Client: The target is an LpqN/LpqT family lipoprotein from Gordonia: MSIALTRFIVDSSVDVNDLLDHAFVESRGLPGWIEDRADRFPVSNRTEGGTIQAGRWVGPDGRSRYLANKDVLYQRANVVYLLQTSATTASTSTTVQAGLQDIVVSAHLED

The starting nanobody, numbered sequentially like the target, is: EVQLVESGGGVVQPGGSLRLSCAASGFIISSQKMYWYRQAAGIERELIARIGSDGTTFYVDSVKGRFTISRDNSENTMYLQMNSLRAEDTGLYYCAKIQYSPERRIAKIWGQGTLVTVSS

Structure prediction before any mutation:
């Protein structure tokens, strides 16, 4: 099981809607991808928008992997950032998988 | 390594046609939104066409009806068919995509470009 939190600087030439569409595309190219969730949520007072994605895929060892991703766009000092929270497990337990998704969905950076 | 390589540019008379290619490596082209840009001398690069992963297309007004974007997934290649070419279509043509870089940047990347010259 692993969880990663990564912040990207988004170049001004990138359309944020194209970027949110891109968030789903990378996972959908994974071997044997089965999508459990692909949600887009609206701009709020605190975010420019974001995505939540979860699903399963077949890893290089032929074993099933569960993946959950949350992308959040936000702006500070006129710079656009993407905060990506990503988590994966080899567990087939739906309870473990649901718990992992909850961790990813609740993740955020303090201003 | 992600790379984009444009080809198919050349010299053509007004009213002529050219087909540009964008060969992709390091990613699956059908899974990405892809773009064609052009750059005339002294001007910034301008978007001319894009194709989404779902096949939805967009064209700027100056090329609509004359240019067609497409892709061949079996060859991992995108194309730009350019018909009824005009002198103002002269320029360096680039294909592009959004890329997450190792330096924690999200930006468009492009190839080296292919030159199209429309002259009589």
């Amino acid at each position: 099981m692993s969880i990663a939190l990564t912040r990207f600087i988004v170049d001004s030439s990138v359309d944020v809607n194209d970027l949110l569409d891109h968030a789903f595309v990378e996972s959908r190219g994974l071997p044997g991808w089965i999508e459990d969730r692909a949600d887009r949520f609206p701009v709020s007072n605190r975010t420019e928008g974001g995505t939540i994605q979860a699903g399963r895929w077949v890893g290089p060892d032929g074993r099933s992997r569960y993946l959950a991703n949350k992308d959040v766009l936000y702006q500070r000092a006129n710079v656009v950032y993407l905060l990506q929270t990503s988590a994966t497990t080899a567990s087939t337990s739906t309870t473990v998988q649901a718990g992992l998704q909850d961790i990813v969905v609740s993740a955020h950076l303090e201003d | 390594e992600v790379q984009l390589v444009e080809s198919g540019g050349g010299v053509v008379q007004p009213g002529g046609s050219l087909r540009l290619s964008c060969a992709a490596s390091g990613f699956i082209i059908s899974s990405q939104k892809m773009y064609w840009y052009r750059q005339a001398a002294g001007i910034e690069r301008e978007l001319i066409a894009r194709i989404g992963s779902d096949g939805t297309t967009f064209y700027v007004d100056s090329v609509k009806g004359r240019f067609t974007i497409s892709r061949d997934n079996s060859e991992n290649t995108m194309y730009l068919q350019m018909n009824s070419l005009r002198a103002e279509d002269t320029g360096l043509y680039y294909c592009a995509k959004i890329q997450y870089s190792p330096e924690r940047r999200i930006a468009k990347i492009w190839g080296q470009g292919t030159l199209v010259t429309v002259s009589s």

Consultant: All structures and binding changes here are computed predictions, not measurements.

Client: What does Ser31Tyr/Lys33Gly/Tyr35Leu do in the binder's CDR1?

Consultant: Ser31 grazes target Val25, Lys33 forms a salt bridge with target Asp21, and Tyr35 rests on target Asp18. Predicted binding is about unchanged, so the start remains the working design. The bridge and the Asp18 packing disappear, while binder Lys108 gains a hydrogen bond to the target's Ser13 backbone, which may compensate.

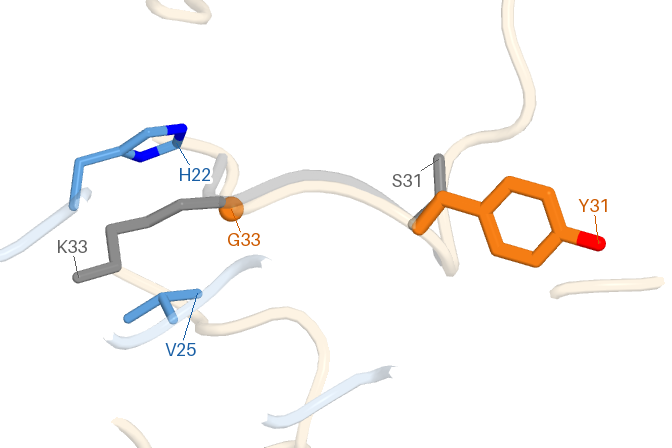
Lys33Gly and Ser31Tyr near target His22 and Val25, with the old binder laid onto the new pose; old side chains are gray, new ones orange and target residues blue. In every panel, a dashed line is a polar contact in that particular model; the text counts only contacts that most of the models share.

Client: And Lys33Pro/Arg104Glu/Lys108Ser?

Consultant: Lys33 pairs with target Asp21. In CDR3, Arg104 lies against target Thr6 and Phe8 with a backbone hydrogen bond to Ile9, and Lys108 skims target Ser13 and Val14. Predicted affinity falls. Pro33 meets target His22 and Val25, Glu104 keeps arginine's contacts, and Ser108 hydrogen-bonds to target Ser13. Losing positive charge beside an acidic surface may be the cost.

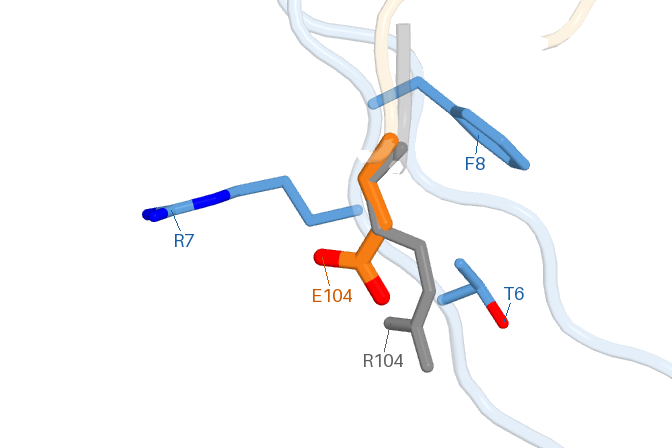
Arg104Glu beside target Thr6, Arg7 and Phe8.

Client: What about Lys108Leu alone?

Consultant: Lys108 only brushes target Ser13 and Val14. Predicted binding is far stronger, and this becomes the working design. Leu108 settles against target Ser13, and binder Gln32 gains contact with target His22. Leucine probably offers nonpolar packing where the flexible, charged lysine contributes little.

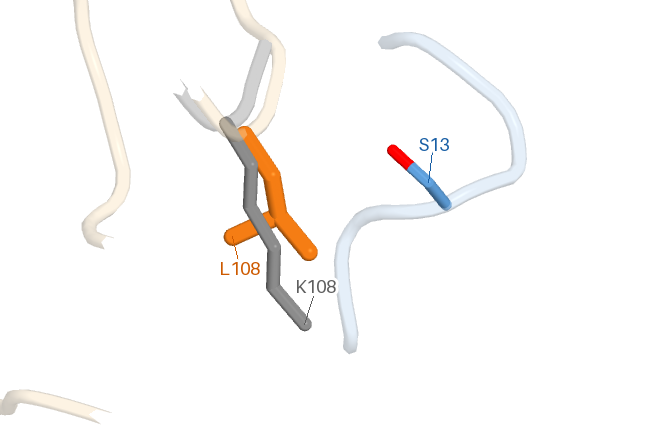
Lys108Leu beside target Ser13.

Client: How does Tyr100Asp fare?

Consultant: Tyr100, in CDR3, sits against target Phe8, Leu19, His22 and Leu82. Computed binding goes down sharply, and no reliable pose emerges. A short, charged side chain is probably a poor substitute for an aromatic ring on this largely hydrophobic patch.

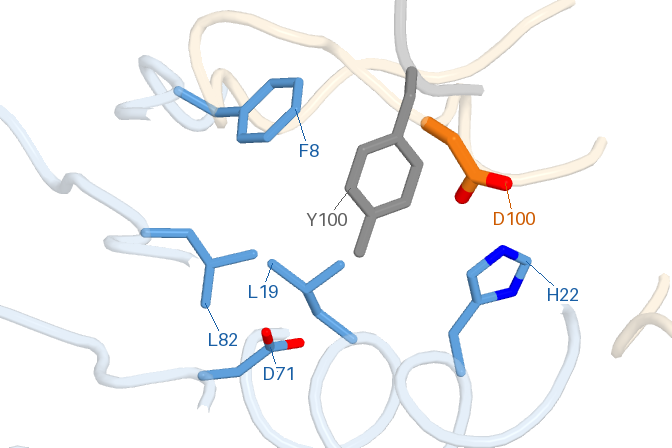
Tyr100Asp laid onto the earlier pose, with target Phe8, Leu19, His22, Asp71 and Leu82.

Client: What happens with Ile98His/Arg104Trp/Leu108Thr?

Consultant: Ile98, also in CDR3, contacts target Val14, Asp18 and Leu19; Arg104 lies along target Thr6, Phe8 and Ile9; Leu108 covers target Ser13. This is a far poorer predicted binder, with no dependable placement. Making two nonpolar contacts polar could explain it, though the bulky tryptophan may contribute.

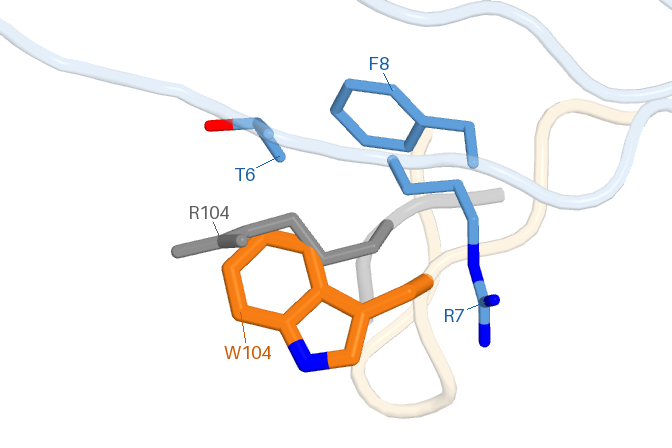
Arg104Trp with target Thr6, Arg7 and Phe8.

Client: And Tyr100Asn/Ser101Gly/Arg104Asn?

Consultant: Tyr100 covers the hydrophobic patch, Ser101 grazes target Phe8, and Arg104 spans target Thr6 and Phe8. Predicted binding is weaker. Both asparagines pack only against target Phe8, and Gly101 has no stable contact, although the backbone bond to target Ile9 survives. The smaller residues probably bury too little surface.

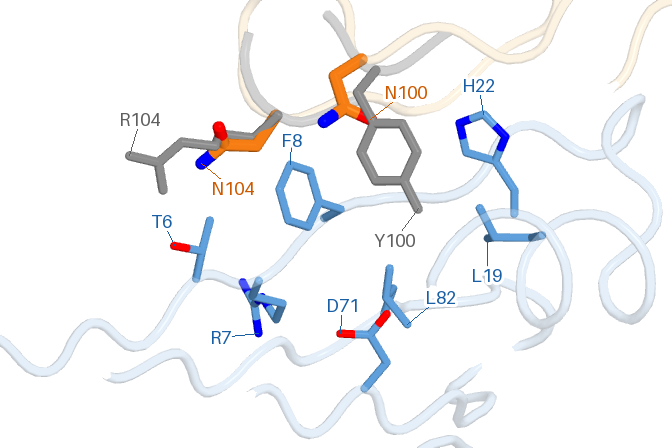
Arg104Asn and Tyr100Asn near target Thr6, Phe8, Leu19, His22 and Leu82.

Client: What of Tyr100Lys/Arg104Lys/Leu108Tyr?

Consultant: Tyr100 and Arg104 share target Phe8, while Leu108 rests on target Ser13. Computed binding goes down. Lys100 keeps Phe8 and bridges to target Glu26 but leaves the rest of the patch. Lys104 retains arginine's contacts, and Tyr108 reaches target Ser13 and Val14. Binder Gln32, Lys33 and Ile98 also lose packing, so the new bridge apparently cannot repay the losses.

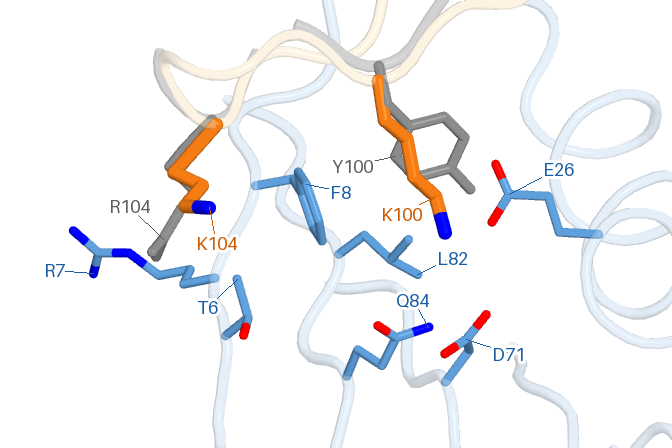
Tyr100Lys and Arg104Lys near target Thr6, Phe8, Glu26 and Leu82.

Client: How about Lys33His/Arg50Asn/Arg104Thr?

Consultant: In the working design, Lys33 bridges to target Asp18 and Asp21, CDR2's Arg50 brushes target Asp18, and Arg104 lies on target Thr6 and Phe8. Predicted affinity falls steeply, leaving the pose uncertain. Removing three positive charges plausibly hurts against this acidic site, but no single mutation can be blamed.

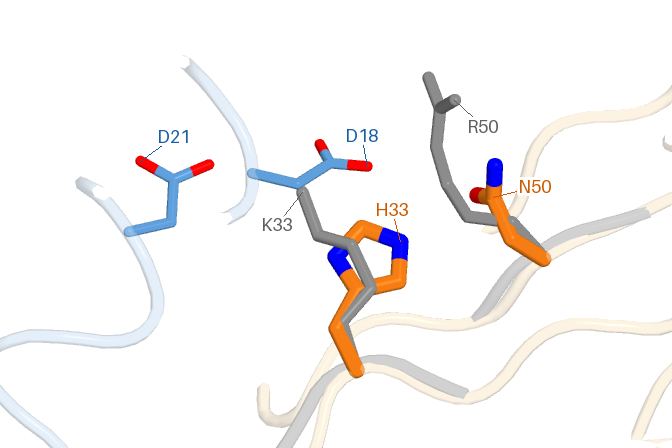
Lys33His and Arg50Asn laid onto the earlier pose, with target Asp18 and Asp21.

Client: What does Ile106Tyr do?

Consultant: Ile106, in CDR3, nestles among target Phe8, Val10, Val14, Leu19 and Leu82, while its backbone hydrogen-bonds to target Ile9 and Asp11. Predicted binding is far weaker, with no trustworthy pose. Tyrosine is probably too large for this hydrophobic pocket, and its hydroxyl may be costly to bury.

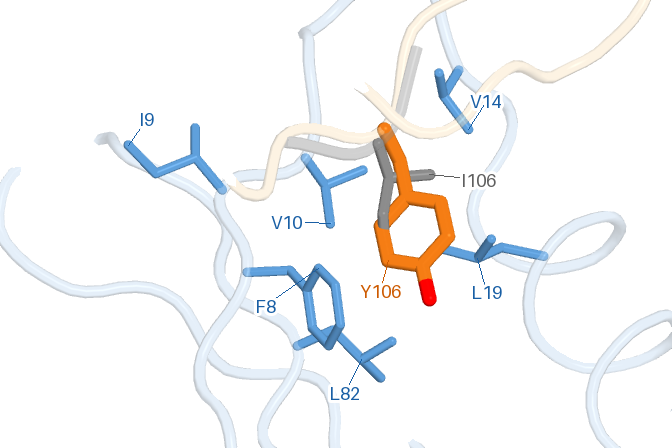
Ile106Tyr among target Phe8, Ile9, Val10, Val14, Leu19 and Leu82.

Client: And Ile98His/Arg104Ile/Ile106Met?

Consultant: Ile98 and Ile106 both touch target Val14 and Leu19, and Arg104 follows the target strand around Phe8. The design is a much poorer predicted binder and cannot be placed reliably. Replacing both branched isoleucines may disrupt the hydrophobic center, though the three effects cannot be separated.

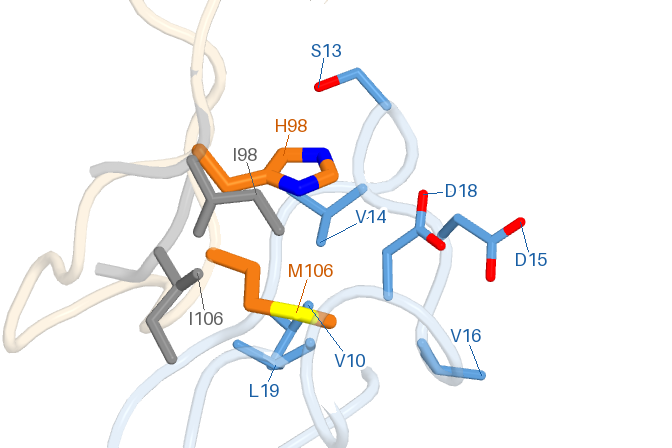
Ile106Met and Ile98His laid onto the earlier pose, near target Val10, Val14, Asp18 and Leu19.

Client: What comes of Gln32Lys/Lys33Tyr/Tyr100Asn?

Consultant: Gln32 touches target His22, Lys33 pairs with target Asp18 and Asp21, and Tyr100 covers the hydrophobic patch. Predicted affinity falls. Lys32 adds a salt bridge to target Glu26, Tyr33 keeps Asp18 packing and hydrogen-bonds to Asp21, and Asn100 retains only target Phe8. Lost ring packing and the lost aspartate bridges are both plausible causes.

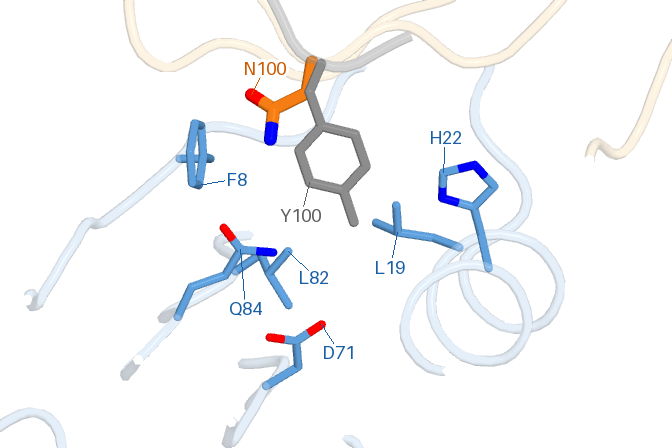
Tyr100Asn with target Phe8, Leu19, His22 and Leu82.

Client: How does Ser31Glu/Arg104Lys/Leu108Lys compare?

Consultant: Ser31 skims target Val25, Arg104 lies on target Thr6 and Phe8, and Leu108 covers target Ser13. Predicted binding is weaker. Glu31 and Lys104 keep the old contacts, but Lys108 trades packing for a hydrogen bond to the Ser13 backbone, and binder Gln32 leaves target His22. Undoing Lys108Leu is the likeliest cause, given that mutation's effect alone.

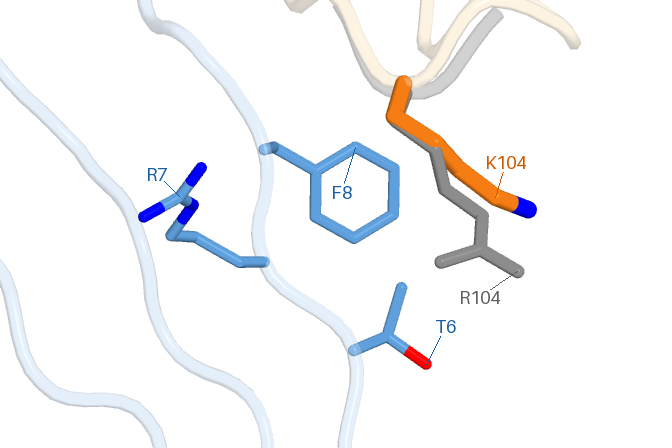
Arg104Lys beside target Thr6, Arg7 and Phe8.

Client: What about Ile29Phe/Ser31Leu/Phe58Asn?

Consultant: Ser31 grazes target Val25, while Ile29 in CDR1 and Phe58 in CDR2 make no lasting contact. Computed binding goes up, making this the working design. Leu31 lies against target Arg28, whereas Phe29 and Asn58 stay unengaged. Binder Ile28 gains target Gly29 and binder Arg50 bridges to target Asp15, though binder Gln32 loses its His22 packing. A wider CDR1 footprint may explain the gain, but no mutation is isolated.

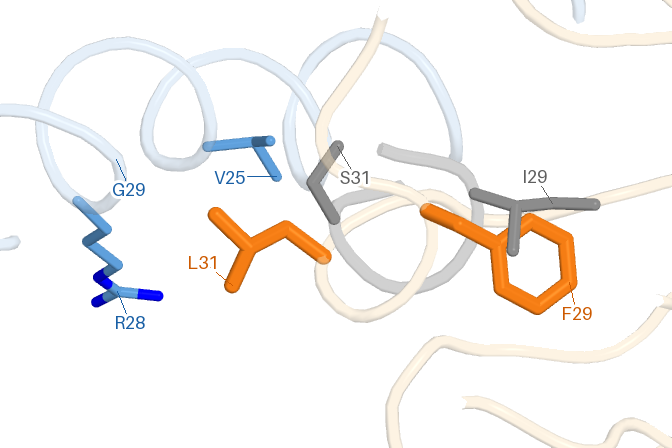
Ser31Leu and Ile29Phe with target Val25, Arg28 and Gly29.

Client: And Lys33Ile?

Consultant: Lys33 lies against target Asp18 and bridges to both Asp18 and Asp21. Predicted affinity holds about level, so the lysine stays. Ile33 keeps the packing without the bridges. Binder Arg50 loses its bridge to target Asp15 but gains Asp18 packing, and binder Ile106 picks up target Val14. Packing seems able to stand in for charge here.

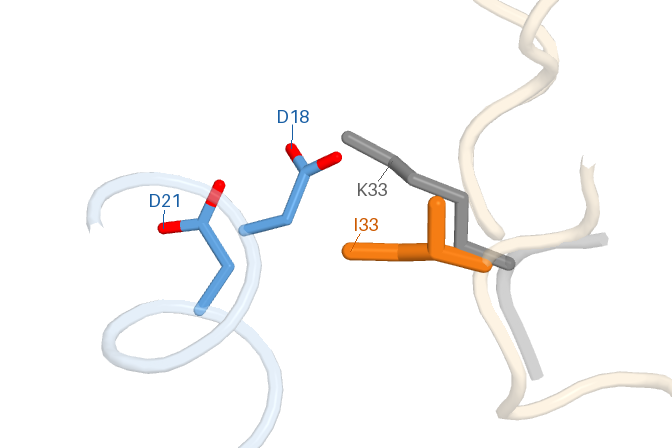
Lys33Ile beside target Asp18 and Asp21.

Client: What does Arg105Tyr change?

Consultant: Arg105, in CDR3, only skims target Phe8, Ile9 and Asp11. Computed binding is essentially the same, and the mutation is not kept. Tyr105 rests on target Ile9 and Asp11 and hydrogen-bonds to the latter. The contacts do not explain why this brings no gain.

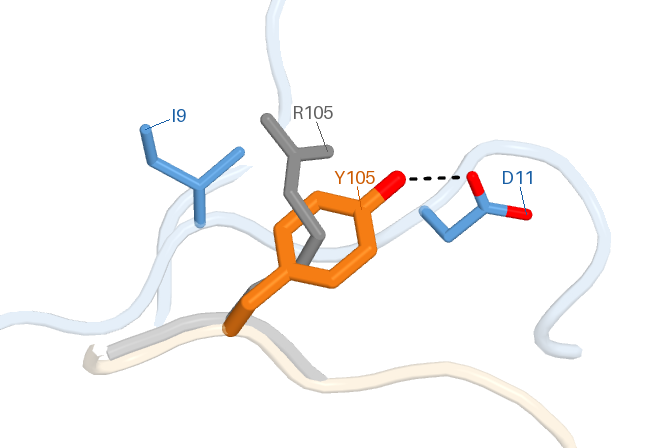
Arg105Tyr beside target Ile9 and Asp11.

Client: How about Gln32Leu/Arg105Lys/Ile106Trp?

Consultant: Gln32 brushes target His22 and Val25, Arg105 skims the target strand, and Ile106 fills the pocket of target Phe8, Val10, Leu19 and Leu82. Predicted binding is much weaker, without a credible pose. Tryptophan crowding the pocket is the main suspect, consistent with Ile106Tyr.

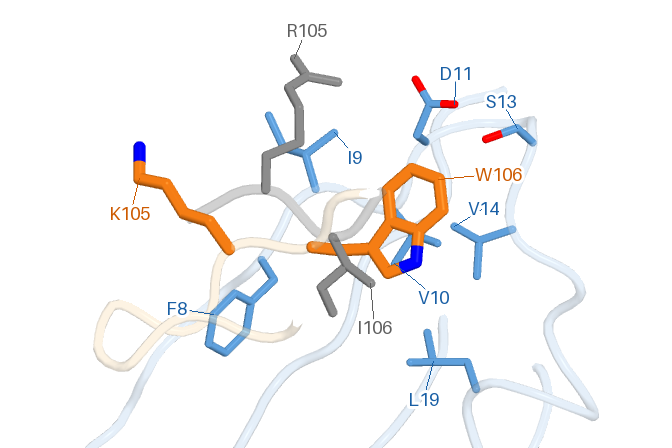
Ile106Trp and Arg105Lys laid onto the earlier pose, near target Phe8, Ile9, Val10, Asp11 and Leu19.

Client: And Gln32Asn/Arg50Lys/Arg105Ile?

Consultant: Gln32 lightly touches target His22 and Val25, Arg50 bridges to target Asp15 and Asp18, and Arg105 grazes the strand. This is a better predicted binder and becomes the working design. Lys50 keeps both bridges, Asn32 and Ile105 remain peripheral, and binder Lys33 loses its bridge to target Asp21. These contacts offer no clear reason for the improvement.

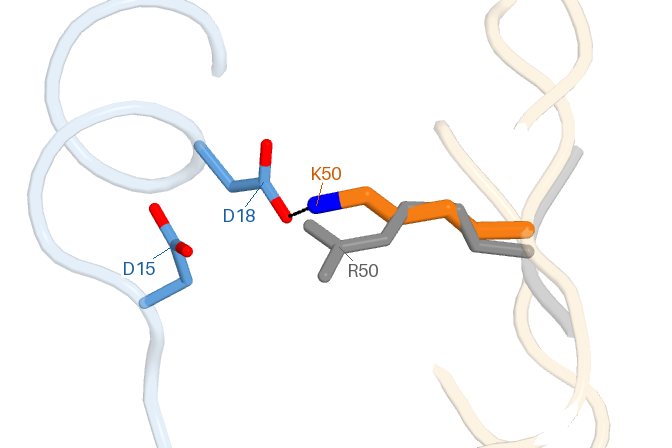
Arg50Lys with target Asp15 and Asp18.

Client: What happens with Ile98His/Ile105Trp/Ile106Tyr?

Consultant: Ile98 contacts target Val14, Asp18, Leu19 and His22, Ile105 brushes target Phe8 and Ile9, and Ile106 occupies the pocket. Predicted affinity falls a long way. His98 loses target Val14, and Trp105 lies on target Ile9 and Asp11. Tyr106 keeps the backbone bonds and hydrogen-bonds to target His22, but loses Phe8 and Leu82. Poorer hydrophobic fit probably outweighs the additions.

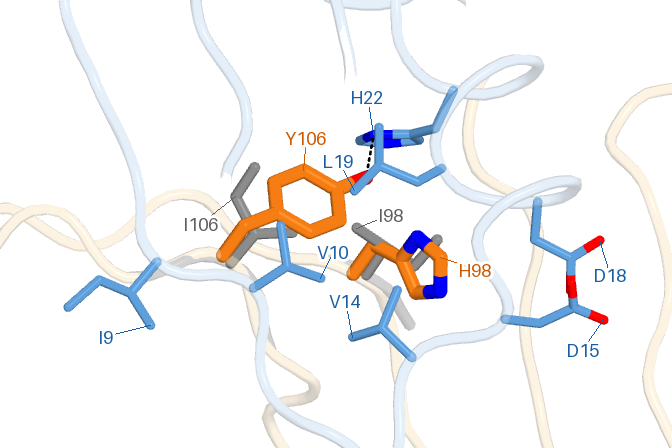
Ile106Tyr and Ile98His near target Val10, Val14, Asp18, Leu19 and His22.

Client: What of Asn32Arg/Lys50Arg/Leu108Thr?

Consultant: Asn32 skims target His22 and Val25, Lys50 pairs with target Asp15 and Asp18, and Leu108 covers target Ser13. Computed binding goes down markedly. Arg32 meets target Val25, Arg50 keeps both bridges, and Thr108 hydrogen-bonds to Ser13 instead of packing. Binder Lys33 regains target Asp21, while binder Ile28 loses target Gly29. Losing leucine may matter most, though it is not isolated here.

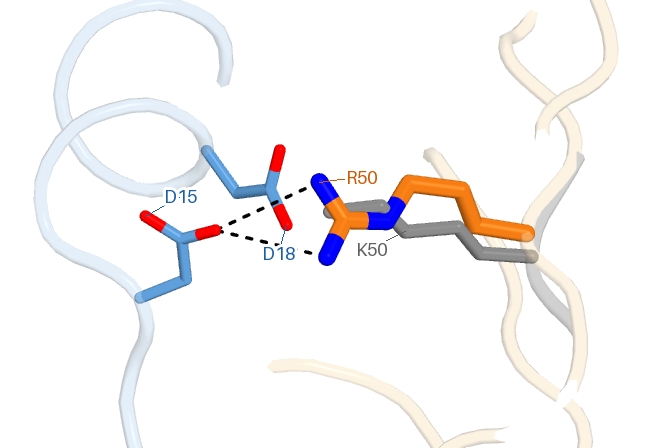
Lys50Arg with target Asp15 and Asp18.

Client: Which design is best overall?

Consultant: It carries Ile29Phe/Ser31Leu/Gln32Asn/Arg50Lys/Phe58Asn/Arg105Ile/Lys108Leu, has a confidently modelled interface, and is a far better predicted binder than the start: EVQLVESGGGVVQPGGSLRLSCAASGFIFSLNKMYWYRQAAGIERELIAKIGSDGTTNYVDSVKGRFTISRDNSENTMYLQMNSLRAEDTGLYYCAKIQYSPERIIALIWGQGTLVTVSS

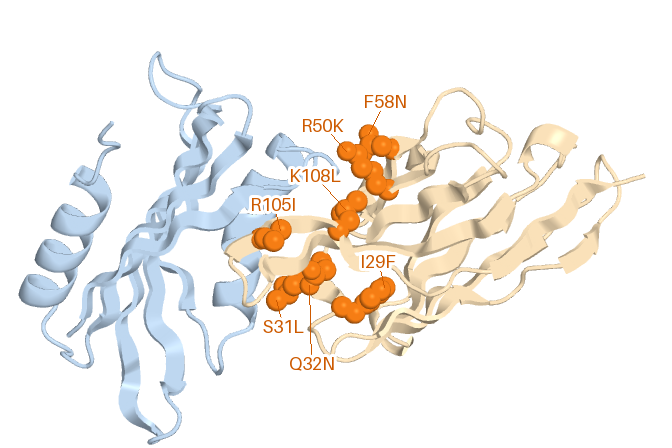
The final complex, with the target pale blue, the binder pale orange and side chains that differ from the start as orange spheres.

Client: So what does this target want from a binder?

Consultant: The predictions favor a closely fitted hydrophobic CDR3. Binder Ile106 fills the pocket of target Phe8, Val10, Leu19 and Leu82, flanked by a branched Ile98 and an aromatic Tyr100. The backbones of binder Arg104 and Ile106 pair with the target at Ile9 and Asp11. Leucine at binder position 108, against target Ser13, gives the clearest single gain.

Around that center, the favored design sets binder Lys50 against target Asp15 and Asp18, with binder Lys33 and Tyr35 also on Asp18, although position 33 tolerates isoleucine. Nonpolar binder Ile28 and Leu31 extend the contact to target Gly29 and Arg28, and binder position 105 accepts varied side chains.

The predictions argue against large aromatics at binder position 106 and small polar or charged residues at 100. Lysine at 108 is also disfavored. On evidence from combined mutations only, so are threonine there, histidine at 98 and stripping several positive charges at once. Extra hydrogen bonds or salt bridges should not be expected to make up for lost packing in the hydrophobic center.